The site on prostaglandin D2 synthase a from Protacanthopterygii posed a mixed chemical problem. Its strands presented lysines and arginines among tyrosines, while an adjoining helical stretch offered aromatic and aliphatic side chains. A binder had to cover greasy surface while compensating polar groups for the water it displaced. All structures and binding effects described here were inferred by computation, not measured.

Target sequence: MRITFVTMATAMVCLMGVHGDVQPQRDFDLQRFAGKWYRVGLAYDSPGFTALYRDKLRVSMGILNPQTNGNVNLTMWTQRSSGCRSKLYTYEKTAIPGAFTYFSTRHNKVKDITVVETNYNEYALVLKHKKMDREYTQVALYGRSQKVKPEVIQKFRDFATSHGFPKDAILTPPPAENCPPSGR

Starting minibinder, 72 residues: DRLRRELDEIAAELVEEAGDPRAKRRAKRIQERIYRKYRDDPDRAKRLLKYKFYAKELADDVEGIEIPDYFE

Structure prediction before any mutation:
Amino acid sequence: MRITFVTMATAMVCLMGVHGDVQPQRDFDLQRFAGKWYRVGLAYDSPGFTALYRDKLRVSMGILNPQTNGNVNLTMWTQRSSGCRSKLYTYEKTAIPGAFTYFSTRHNKVKDITVVETNYNEYALVLKHKKMDREYTQVALYGRSQKVKPEVIQKFRDFATSHGFPKDAILTPPPAENCPPSGR
Amino acid sequence: DRLRRELDEIAAELVEEAGDPRAKRRAKRIQERIYRKYRDDPDRAKRLLKYKFYAKELADDVEGIEIPDYFE
């Protein structure tokens, strides 16, 4: 028996899934994915999101800290009236590298998170689904810097468009000034 | 008083769209706070009710954002 036939069959299923199901980055490496990321692009189809956040969204910074059990702690910073505050999110691993779940205690619901594509040292495309009475889709672009190359932005816009987002719902917010403060 | 009735109508529409009877209490709390704070600006009060009703869900859905304090 040769591994080659199994590998080819697996690759065939992954390619066909691109039209209906999105697959994680091939050979996803959690340790290489660790560290600082800036969310520089966002699209979300939940009612009211674009209208409410188009002019208020800012680039957000997060630190991704893998745990020994394969789970991931994500610390995200947010500007509040009381100052710059952080919040911790714990993403639970799944059997598929690059695919995680998050349990929302507020709605008692699961969100699926997929790292769709990353080159680890520049950008990442992330897809999230929240399932309730219907499914809501979130597409995010992360950069290791607050600014990314134009071709990366275009890749993000093309990906969001393929998920049904109109041009004006695909947000690329301005950089944040002091949340968190510089040097972090 | 007229504003209170308009807010009741907007809240009823929001609760209907949500399809969740539990949203009725949430909408009621939001509209009462808005009425007390913005009764002198009815147009702002009505717009804010809609956005506040959705914003709590959105802040829970998206990492690293907060509910806006004001319409601006």

## Candidate 1: positions 61 and 67

The binder's aspartate 61 was changed to tryptophan and isoleucine 67 to lysine, both in its C-terminal loop. Asp61 had made a salt bridge with target Lys130 and a hydrogen bond to Tyr44, while Ile67 only grazed target Tyr53. The candidate ranked far worse than the start and could not be placed reliably on the target. Losing the carboxylate was a plausible cause, though the two changes were not separated.

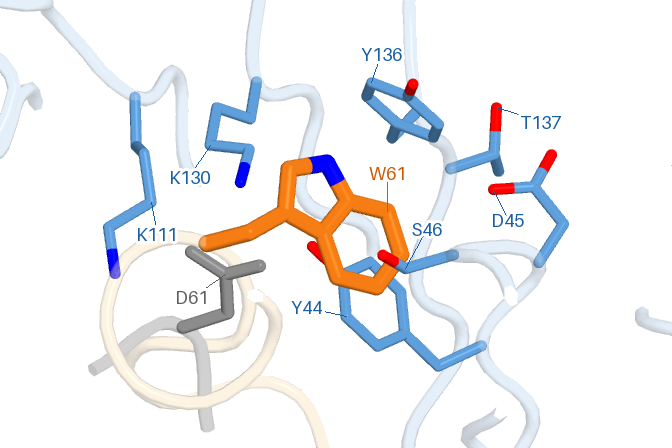
Aspartate 61 (gray) to tryptophan (orange), overlaid on the earlier pose, with target residues including Tyr44, Lys111 and Lys130 in blue. Throughout, dashed lines are the polar contacts of just the one model drawn; the text goes by what most predictions agree on, which may be fewer bonds.

## Candidate 2: positions 63 and 64

In the same loop, glutamate 63 went to valine and glycine 64 to tryptophan. Glu63 had paired with target Lys128 and hydrogen-bonded to Tyr91, and the glycine's backbone had bonded to target Thr78 and Tyr89. Predicted binding was far weaker, and no dependable pose emerged. Either the lost charge or a bulky ring in glycine's place could have dislodged the loop.

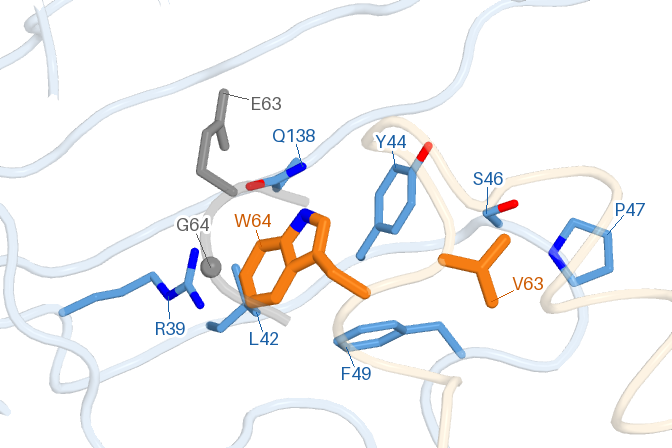
Glutamate 63 to valine and glycine 64 to tryptophan, overlaid on the earlier pose near target Arg39, Leu42 and Tyr44.

## Candidate 3: positions 58 and 65

Leucine 58, on the binder's third helix, became phenylalanine, and loop isoleucine 65 became leucine. Leu58 had rested against target Tyr44, Phe49 and Tyr53, and Ile65 against that same Tyr53. The pair ranked level with the start and was not kept. Phe58 left target Tyr44 but reached Ser46, Gly48 and Leu52, while Leu65 met target Phe49 and Tyr53. This patch apparently accepted more than one hydrophobic arrangement.

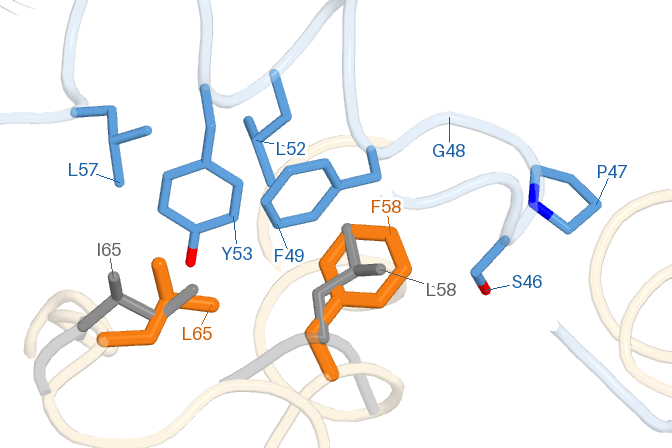
Leucine 58 to phenylalanine and isoleucine 65 to leucine, with target Phe49, Leu52 and Tyr53.

## Candidate 4: position 58

Here the only change was leucine 58 to lysine, amid the target's Tyr44, Phe49 and Tyr53. It badly underperformed the start in silico, yielding no trustworthy complex. Burying a charged amine among those rings probably cost too much in lost hydration.

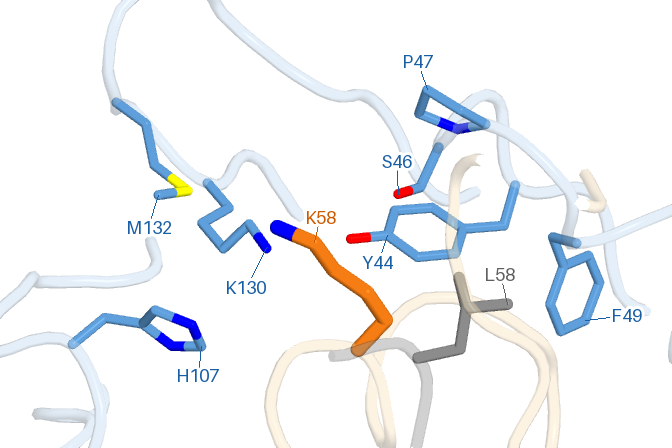
Leucine 58 to lysine, overlaid on the earlier pose near target Tyr44, Phe49 and Lys130.

## Candidate 5: position 57

Glutamate 57, a third-helix residue that only brushed target His107, was changed to tyrosine. The candidate ranked worse than the start, and its placement was uncertain. So faint a contact did not explain the loss, although an acid may have suited the basic surroundings.

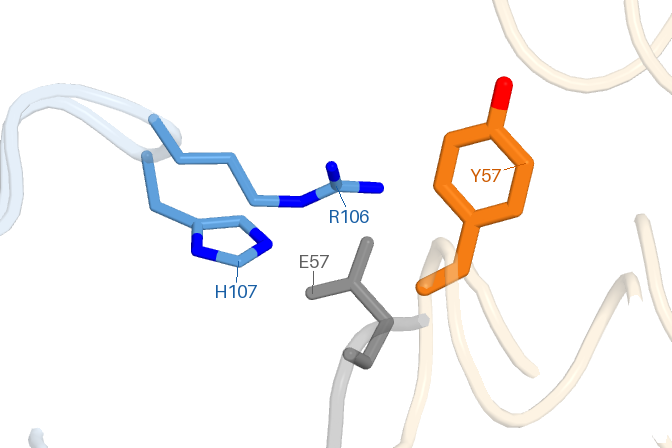
Glutamate 57 to tyrosine, overlaid on the earlier pose beside target Arg106 and His107.

## Candidate 6: positions 63 and 66

Loop glutamates 63 and 66 both went to phenylalanine. They had formed salt bridges with target Lys128 and Arg80, respectively. Predicted binding fell far below that of the start, with no reliable pose. Phenyl rings could replace neither ion pair, but this candidate alone could not show which mattered more.

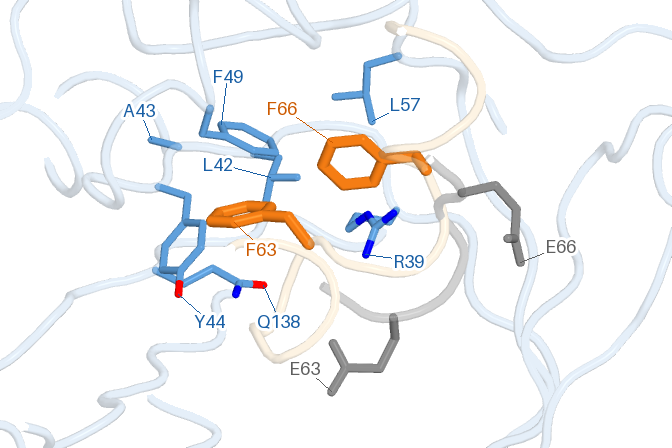
Glutamates 63 and 66 to phenylalanine, overlaid on the earlier pose near target Arg39, Tyr44 and Leu57.

## Candidate 7: position 66

Changing glutamate 66 to leucine removed the partner of target Arg80. The ranking was essentially unchanged, and the start remained the running best. Leu66 kept the backbone hydrogen bond to target Tyr53 and lay against Arg58, Thr78 and Gln79. That salt bridge therefore seemed replaceable, which cast suspicion on position 63 in the previous candidate.

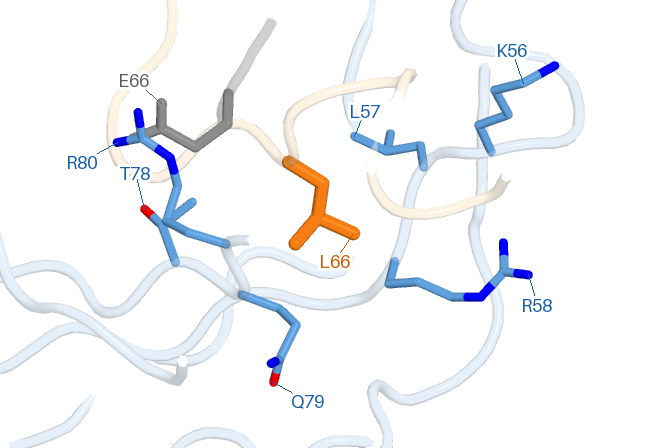
Glutamate 66 to leucine, with target Arg58, Thr78, Gln79 and Arg80.

## Candidate 8: position 61

Aspartate 61 to lysine reversed the charge on the loop residue that had engaged target Tyr44 and Lys130. This ranked far worse than the start and gave no credible pose. An amine near target Lys111 and Lys130 was probably repelled. Together with the tryptophan variant, this suggested a position suited to a small acid.

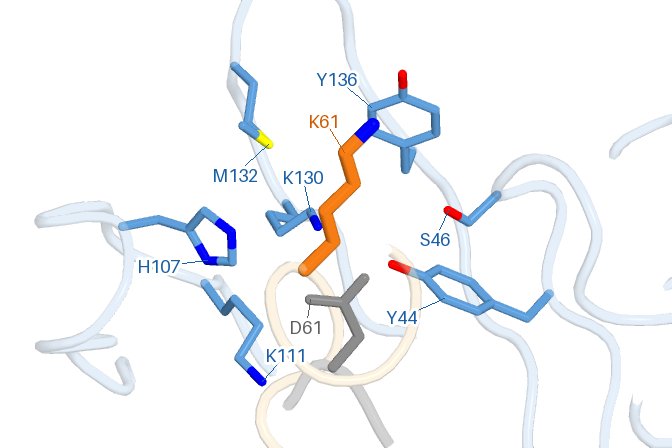
Aspartate 61 to lysine, overlaid on the earlier pose near target Tyr44, Lys111 and Lys130.

## Candidate 9: position 51

On the third helix, tyrosine 51, which had leaned on target Leu52, was changed to methionine. The candidate outperformed the start in silico and became the running best. Met51 touched both Ala51 and Leu52 of the target. Binder Ala55 also reached that leucine, and binder Arg22 hydrogen-bonded to the backbone of target Arg106. A flexible, nonpolar chain may have fitted this small patch more closely than a rigid phenol.

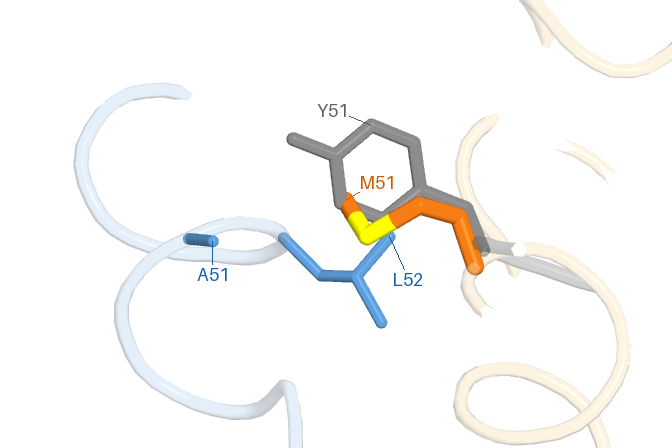
Tyrosine 51 to methionine, with target Ala51 and Leu52.

## Candidate 10: positions 58 and 68

With Met51 in place, leucine 58 went to phenylalanine and loop proline 68 to aspartate. The leucine had sat in the target's aromatic cluster, the proline against target Tyr53 and Lys56. Predicted binding was far weaker than for the running best. Phe58 now faced target Ser46, Pro47, Met132 and Tyr136, and Asp68 found no lasting partner. Since Phe58 had been tolerated in another setting, losing proline's packing and rigidity was the likelier, though unproven, cause.

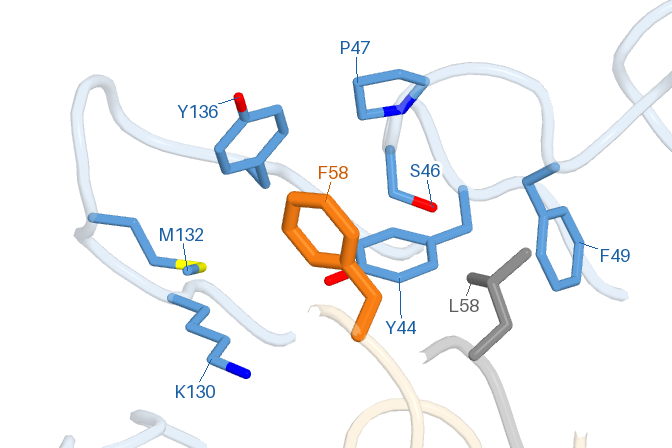
Leucine 58 to phenylalanine, with target Ser46, Pro47, Met132 and Tyr136.

## Candidate 11: positions 18 and 54

Alanine 18 on the first helix became isoleucine, and tyrosine 54 on the third became phenylalanine. The alanine had scarcely reached target Lys109 and Met132, while the tyrosine covered target Pro47 and Gly48. The pair ranked worse than the running best. Phe54 kept those contacts and Ile18 joined it on target Pro47, but binder Arg22 lost its hold on target Arg106. Added bulk may have shifted the helices, or the missing hydroxyl may have mattered.

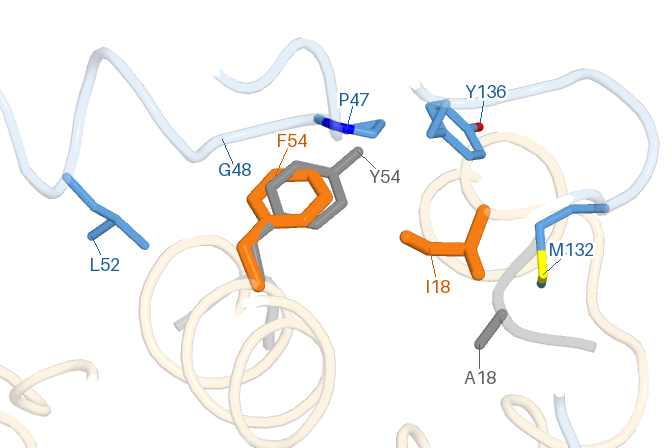
Alanine 18 to isoleucine and tyrosine 54 to phenylalanine, with target Pro47, Gly48 and Met132.

## Candidate 12: positions 22 and 55

Arginine 22 on the second helix was changed to aspartate, and alanine 55 on the third to isoleucine. The arginine had bonded to the backbone of target Thr105 and Arg106, and the alanine had touched target Leu52. In silico, the candidate underperformed the running best. Asp22 hardly reached the target, Ile55 stayed on target Leu52, and binder Tyr54 traded its packing for other contacts. A short acid could not donate arginine's hydrogen bonds, though crowding by isoleucine was also a possible cause.

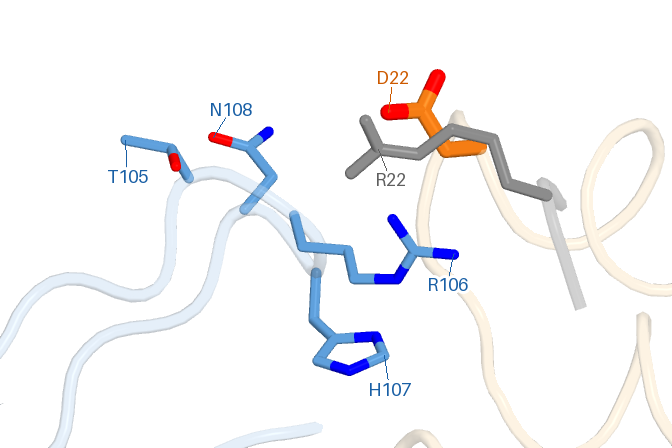
Arginine 22 to aspartate, with target Thr105, Arg106 and His107.

## Candidate 13: position 71

Near the binder's C terminus, phenylalanine 71, which had lain against target Leu52, went to leucine. Predicted binding was stronger, so Leu71 joined Met51 in the running best. The leucine only skimmed target Leu52, but binder Asp69 gained a hydrogen bond to target Ser81, and binder Glu17 met target Pro47. The local contact did not explain the gain; perhaps the smaller residue let the tail settle differently.

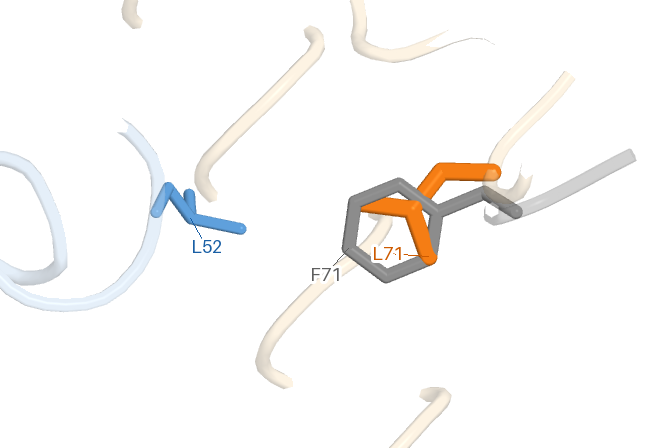
Phenylalanine 71 to leucine, beside target Leu52.

## Candidate 14: position 67

Loop isoleucine 67, in marginal contact with target Tyr53, was changed to glutamate. The result ranked worse than the running best. Glu67 was just as peripheral, but binder Glu63 lost a salt bridge to target Lys111, and binder Asp60 a hydrogen bond to target His107. The effect was probably indirect, through the shape of the loop.

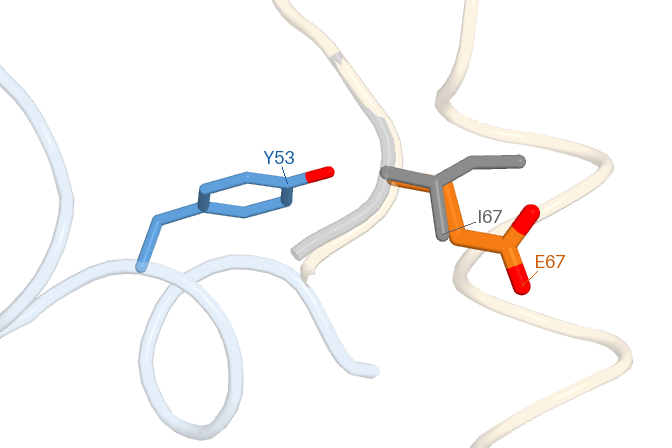
Isoleucine 67 to glutamate, beside target Tyr53.

## Candidate 15: positions 20 and 65

Aspartate 20, between the first two helices, went to asparagine, and isoleucine 65 to valine. The aspartate had lightly touched target His107 and Lys109, and the isoleucine had nestled against target Phe49, Tyr53 and Leu57. This candidate outperformed the running best in silico, and both changes were kept. Asn20 met target Asp133, Val65 retained only target Tyr53, and binder Glu16 and Glu17 gained backbone hydrogen bonds with target Arg134. Removing a negative charge may have eased the approach to target Asp133, but neither change was tested alone.

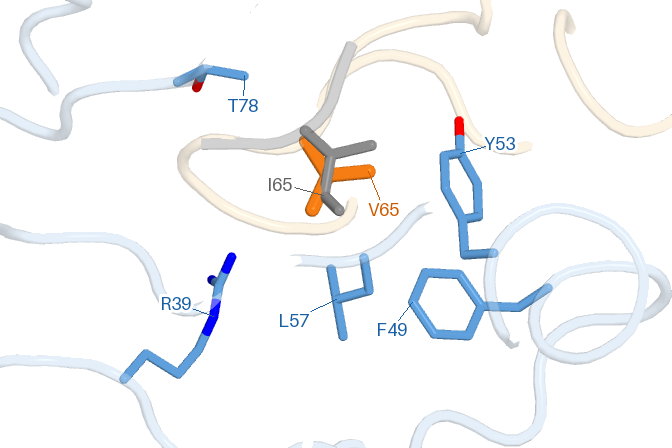
Isoleucine 65 to valine, with target Phe49, Tyr53 and Leu57.

## The overall best and the target's preferences

Candidate 15, carrying Asn20, Met51, Val65 and Leu71, was the overall best. It ranked far better than the start, and its interface was predicted with confidence.

Final sequence: DRLRRELDEIAAELVEEAGNPRAKRRAKRIQERIYRKYRDDPDRAKRLLKMKFYAKELADDVEGVEIPDYLE

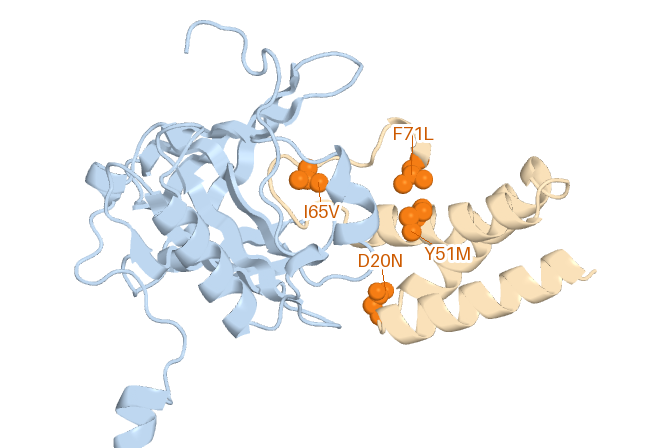
The whole final complex, with the target pale blue, the binder pale orange and side chains that differ from the start as orange spheres.

The predictions favored an acidic binder loop laid against the target's basic, tyrosine-rich strands. In the final model, Asp60 paired with target Lys87, Asp61 with target Lys109, and Glu63 with target Lys111 and Lys128, while Gly64 made backbone bonds to target Thr78 and Tyr89. The evidence was most direct at position 61, whereas position 66 tolerated leucine.

Beside that loop, the models favored nonpolar packing: binder Leu58 and Val62 on target Tyr44 and Phe49, Val65 and Pro68 on target Tyr53, Tyr54 on target Pro47, and Met51 on target Leu52. Methionine and leucine were preferred to the aromatic rings at binder positions 51 and 71. The predictions argued against lysine at 58 or 61, tyrosine at 57 and glutamate at 67. From paired changes only, they also cautioned against giving up the binder's Arg22, Glu63, Gly64 or Pro68.